A lone tyrosine sits in a loop of the binding site, among hydrophobic side chains, several acidic residues and a pair of arginines. The site belongs to N(4)-acetylcytidine amidohydrolase from Vibrio atlanticus, and the binder is a nanobody.

Target sequence: MTAPTTMTFFERFETDILSGKKTITIRDESERNYQPGSVVEVSTLEQGRVFCNLKIISVEPILFYDLGEFHAQQENMTLDVLKDVIQDIYPGISQLYVVSYELV

Starting nanobody: DVQLVESGGGLVQPGGSLRLSCVASGFKFRVSMMGWVRQAPGKGLEWVSDIDFNGHPFYADSVKGRFAISRDNAKNTLYLQMNRLKPEDTAVYYCARHSYFPPTSKEQFFDIAGQGTQVTVSS

Predicted starting complex, target first:
């Protein structure tokens, strides 16, 4: 299996990505295979519209309980809400992945 | 069990308005990202609008400026105000709970659980 060459984001994140305010995304194990150094084509999840390219910097595991204010800020919510959302969607998830990137 | 009950659809002339409602139960509505999708006859599902936990709305280009999504967390209810309706808006409209994380294999970012509500825009 080759490293992914595309990445999707909800449309609500487009402005923050393009402005440089959002520099990470939190993904589950199914998306841990991004390759540092590679460039991915980015589109909105809702409509499939391509809006930029990102260079992958790193993919680092993080335990759920180690999520902090930085991660919550990156997702435009409070930490309590972020943790509630993650547990509601994925009950019992313990490990996530922080994918860091930059605009190219 | 997740339940989403849509209502408010009907037959309306072009230029008319309708207000859709969706009553939700079986999950924590207040912390859920919610939205509307629609299915025209013979077509796949089309994303229409969503609204995040903080009430910030997002719209498909085809409805921007004409539709307004809102939510009432105290009533577990999602709304869609549809104005200046066009024949191309004819579809079954479904309330959906949206995934926070993208799915592994593909682009199913929302869950539909209701029967939908029919909107027909016709002269």

All complexes here are computer models, and every binding outcome is a prediction drawn from them rather than a measurement. Numbering is sequential along each chain and follows no antibody scheme.

Initially, binder Tyr100 hydrogen-bonds to target Glu75 and lies against Met77, Leu82, Val85 and Ile89, while binder Phe101 meets target Ile26, Ile86 and that tyrosine, Tyr90. Each round mutates the running best nanobody and is judged against it.

## Round 1

Problem: Would the nanobody bind better or worse after Tyr100→Ile/Pro102→Gly?

Solution: Slightly worse, the prediction suggests. Isoleucine cannot make the tyrosine's hydrogen bond to target Glu75, and glycine lacks the proline ring that rests on target Arg27. The variant cannot be placed reliably, so the cause stays uncertain. Both mutations are dropped.

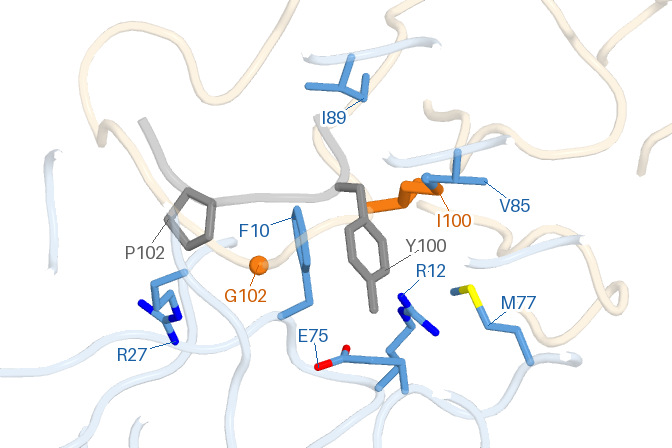
Tyr100→Ile/Pro102→Gly, with old side chains gray, new ones orange, and target residues including Arg27, Glu75 and Val85 blue. Dashes in these pictures mark polar contacts in a single prediction; some don't hold up in repeat predictions, and the text doesn't count them.

## Round 2

Problem: Is the His56→Asn/Phe58→Tyr variant likely to gain or lose affinity?

Solution: Likely neither; predicted affinity holds. Binder position 56 makes no lasting contact in either form, and either ring at 58 lies against target Arg12. Salt bridges appear elsewhere as hydrogen bonds disappear, perhaps balancing out. The starting design stays.

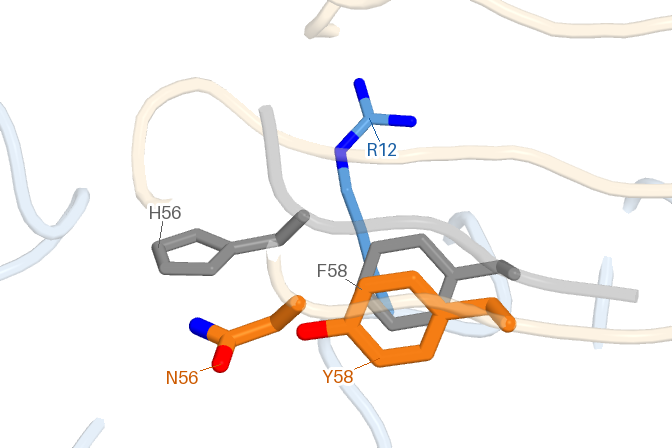
His56→Asn/Phe58→Tyr, shown with target Arg12.

## Round 3

Problem: Is Lys106→Arg a neutral change as far as binding goes?

Solution: Yes, it is predicted to be neutral. The lysine has no stable partner, whereas arginine hydrogen-bonds to the backbone of target Leu45 and Glu46 and touches Gln47. Such bonds may barely repay the cost of immobilizing a long side chain. The mutation is not kept.

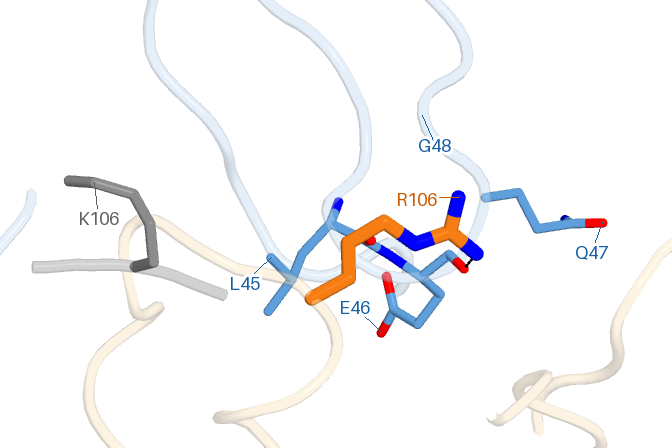
Lys106→Arg near target Leu45, Glu46 and Gln47, with the old binder superimposed on the new pose.

## Round 4

Problem: Would binding be better or worse after Phe58→Trp?

Solution: Neither; it is expected to be similar. The larger ring keeps target Arg12 and also reaches Glu11, with mixed gains and losses elsewhere. Extra aromatic surface seems to buy little here, and binder Phe58 remains.

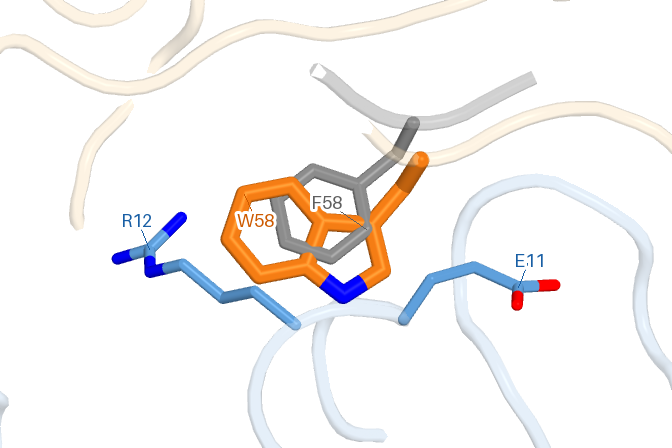
Phe58→Trp beside target Glu11 and Arg12.

## Round 5

Problem: Is affinity likely to rise or fall with Phe109→Ile?

Solution: Likely neither; computed affinity is about the same. Phenylalanine touches target Phe10, Leu45 and Glu46, while isoleucine retains only Leu45. Binder His98 picks up the other partners, which may compensate. The running best is unchanged.

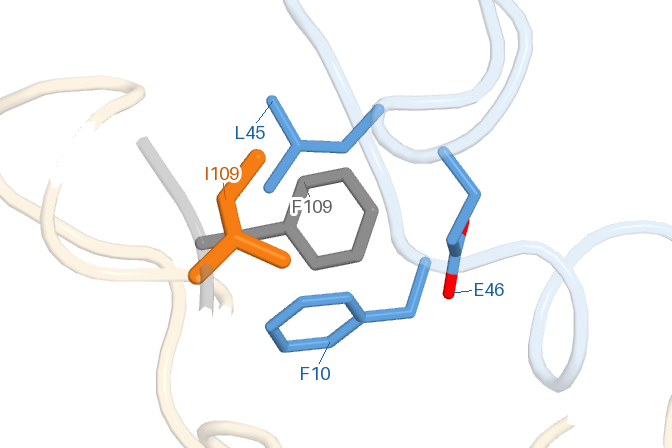
Phe109→Ile with target Phe10, Leu45 and Glu46.

## Round 6

Problem: Is Tyr100→Phe/Pro103→Ser neutral for binding?

Solution: No, it is predicted to be highly beneficial. Without its hydroxyl, binder residue 100 loses the hydrogen bond to target Glu75, trades Met77 and Ile89 for Ile86 and Tyr90, and forms a backbone hydrogen bond to Tyr90. Binder Ser103 only grazes target Thr8 and Leu45, where proline has no lasting contact. Elsewhere, binder Lys28 and Arg97 form salt bridges with target Asp84 and Asp88, respectively.

Those bridges also appear in neutral variants, so a better fit of the nonpolar ring is the more plausible explanation, although the two mutations are not tested separately. Both enter the running best.

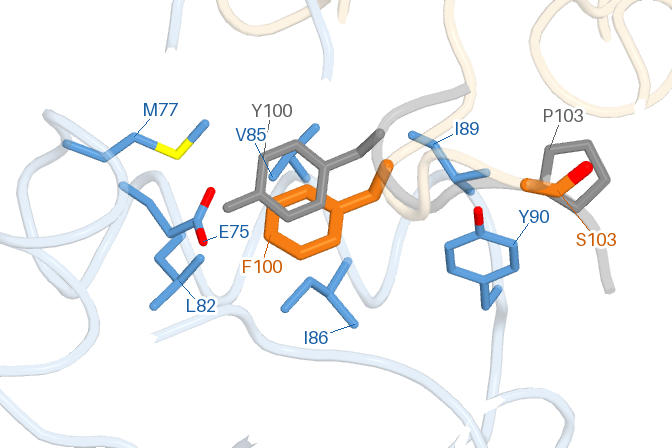
Tyr100→Phe/Pro103→Ser with target residues including Glu75, Leu82, Ile86 and Tyr90.

## Round 7

Problem: Would the nanobody bind better or worse after Ser99→Phe?

Solution: Far worse, according to the prediction. The serine lightly brushes target Phe10, Ile89 and Tyr90. A bulky ring may not fit there, but the variant yields no dependable structure to confirm this. Binder Ser99 stays.

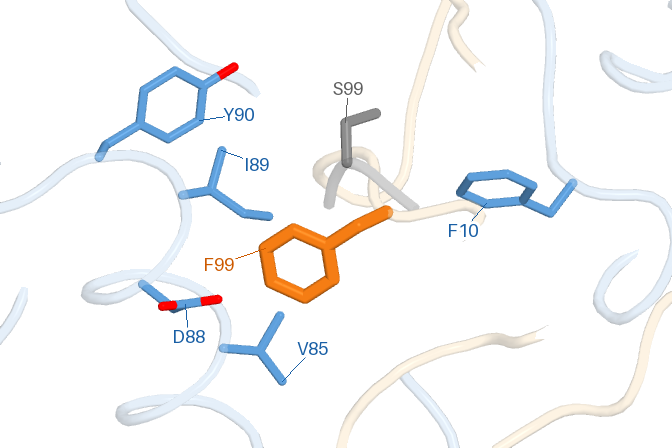
Ser99→Phe with target residues including Phe10, Ile89 and Tyr90.

## Round 8

Problem: Is the Phe109→Lys variant likely to gain or lose affinity?

Solution: It is predicted to lose affinity. Lysine keeps target Leu45 and hydrogen-bonds to its backbone, but gives up Phe10 and Glu46. Isoleucine sheds the same contacts harmlessly in the starting design, so the cost may come from a charge without a salt bridge beside a hydrophobic residue. The mutation is discarded.

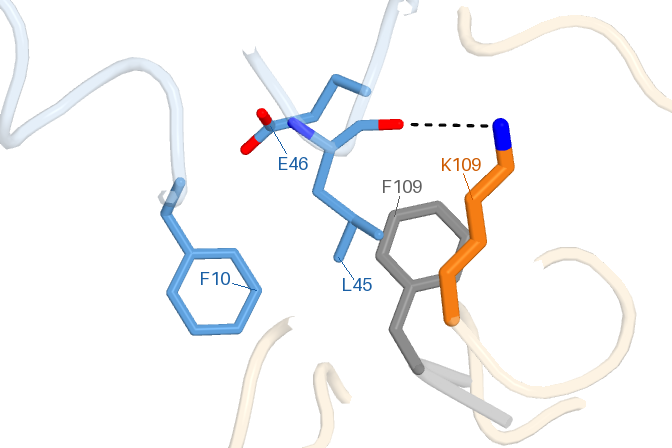
Phe109→Lys with target Phe10, Leu45 and Glu46.

## Round 9

Problem: Is Val31→Ile a neutral change for binding?

Solution: No, it is modelled as beneficial. Valine touches only target Val81, while isoleucine also reaches Asp84 and Val85 on the same helix. The extra carbon probably fills space along that surface while preserving a branched, nonpolar shape. It joins the running best.

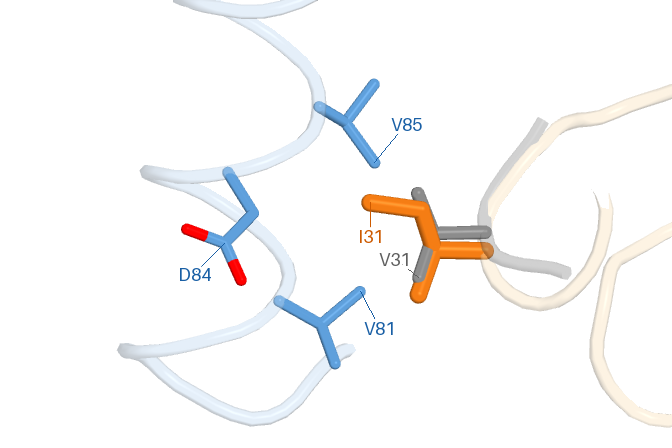
Val31→Ile beside target Val81, Asp84 and Val85.

## Round 10

Problem: Would binding strengthen or weaken after Met33→Glu?

Solution: Neither; predicted binding is similar. Like methionine, glutamate lies against target Arg12, and it adds a salt bridge there. It also sits near target Glu46, so repulsion may cancel the attraction. Binder Met33 is retained.

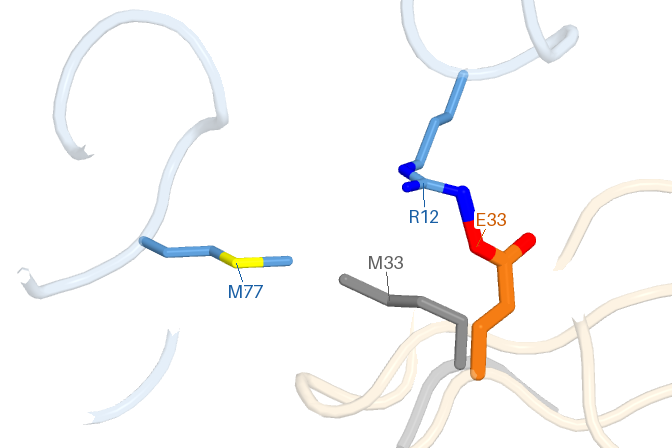
Met33→Glu with target Arg12 and Met77.

## Round 11

Problem: Is Phe100→Ile likely to raise or lower affinity?

Solution: It is expected to lower affinity sharply. The ring contacts target Glu75, Leu82, Ile86 and Tyr90. Isoleucine instead meets Arg12, Met77 and Val85, and the backbone hydrogen bond to Tyr90 disappears. Binder Lys28 also loses its bonds to target Asp84 and Asp88. The shorter, branched side chain apparently cannot take the ring's place, and binder Phe100 stays.

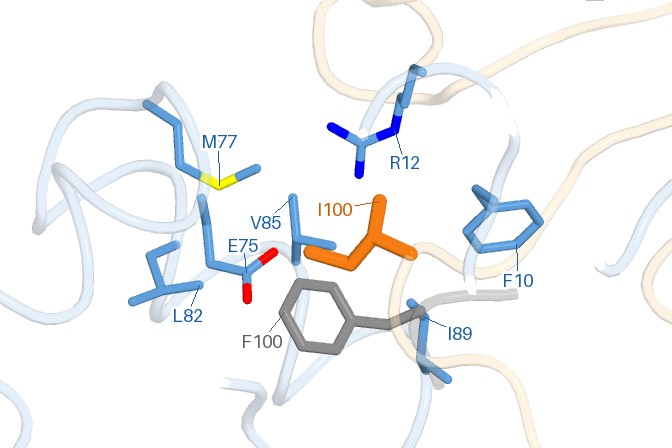
Phe100→Ile with target residues including Arg12, Glu75, Met77 and Val85.

## Round 12

Problem: Is Lys106→Arg neutral when made in the current running best?

Solution: Yes, it is computed to be neutral. Lysine again has no settled contact, and arginine now forms a salt bridge with target Asp28. The change of partner since round 3 suggests a mobile side chain that contributes little. It is not carried forward.

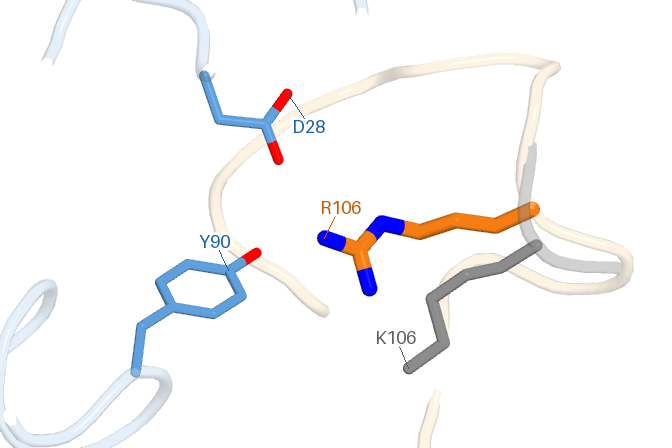
Lys106→Arg with target Asp28 and Tyr90.

## Round 13

Problem: Would the nanobody bind better or worse after Ile31→Tyr/Phe101→Tyr?

Solution: Much worse, as modelled. Beforehand, binder Ile31 fits against target Val81, Asp84 and Val85, and binder Phe101 nestles among target Ile26, Arg27, Asp28, Tyr90, Ile93 and Leu96. Bulk at 31 or a buried hydroxyl at 101 could be responsible, but with paired mutations and no trustworthy pose, neither can be singled out. Both are dropped.

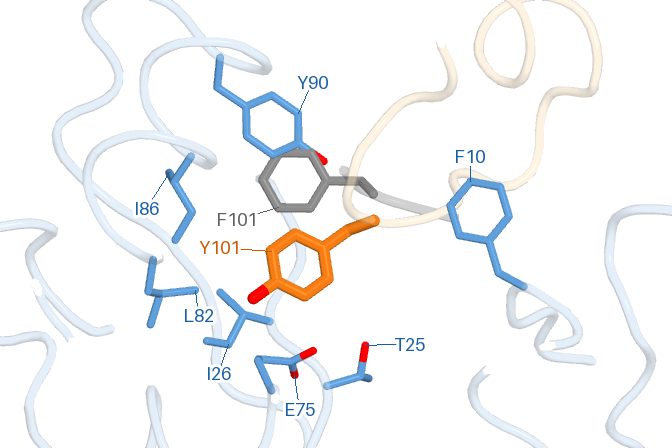
Phe101→Tyr with target residues including Ile26, Ile86 and Tyr90.

## Round 14

Problem: Is the Phe109→Ala variant likely to gain or lose affinity?

Solution: It is predicted to gain affinity. Alanine keeps the ring's contact with target Leu45 and gives up Glu46. Binder Phe110 now also reaches Leu45, and binder Phe100 adds target Val85, while some contacts with target Thr8 lapse. A very small, uncharged residue may let its neighbours settle in a way that isoleucine and lysine do not, though those are tested in earlier designs. The mutation is kept.

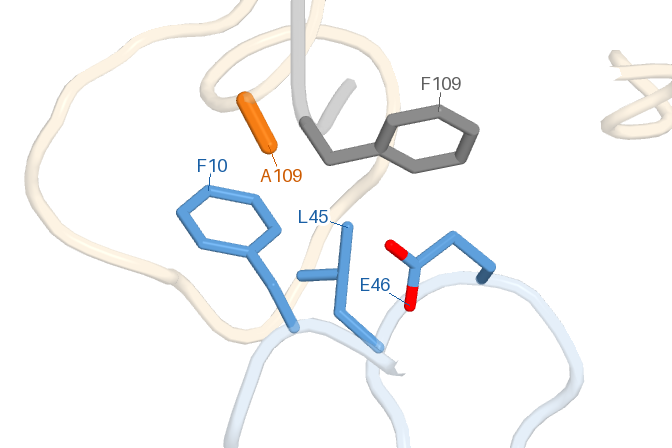
Phe109→Ala with target Phe10, Leu45 and Glu46.

## What the target wants

The best design carries Val31→Ile/Tyr100→Phe/Pro103→Ser/Phe109→Ala. Its interface is modelled with confidence, and it is predicted to bind far better than the start.

Final nanobody: DVQLVESGGGLVQPGGSLRLSCVASGFKFRISMMGWVRQAPGKGLEWVSDIDFNGHPFYADSVKGRFAISRDNAKNTLYLQMNRLKPEDTAVYYCARHSFFPSTSKEQAFDIAGQGTQVTVSS

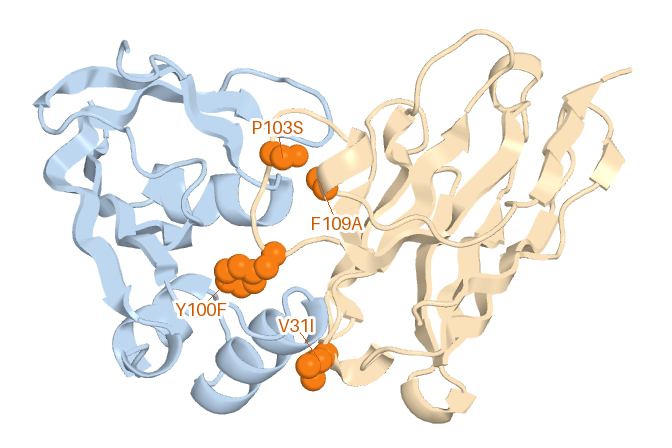
The final complex, with the target pale blue, the binder pale orange, and side chains that differ from the start as orange spheres.

The predictions favor phenylalanines at binder positions 100 and 101, set among hydrophobic residues with their backbones hydrogen-bonded to target Tyr90. Serine at 103 accompanies them, though its own effect is untested. They also favor isoleucine at 31, against target Val81 and Val85, and a small nonpolar residue at 109, beside target Leu45. Binder Lys28 and Arg97 complement target Asp84 and Asp88, while any of the tested aromatics serves at 58, and added salt bridges at 33 or 106 bring no predicted gain.

The predictions argue against bulk at binder position 99, isoleucine at 100, lysine at 109, and tyrosines at 31 and 101 together. Overall, they favor well-sized nonpolar side chains over additional polar contacts.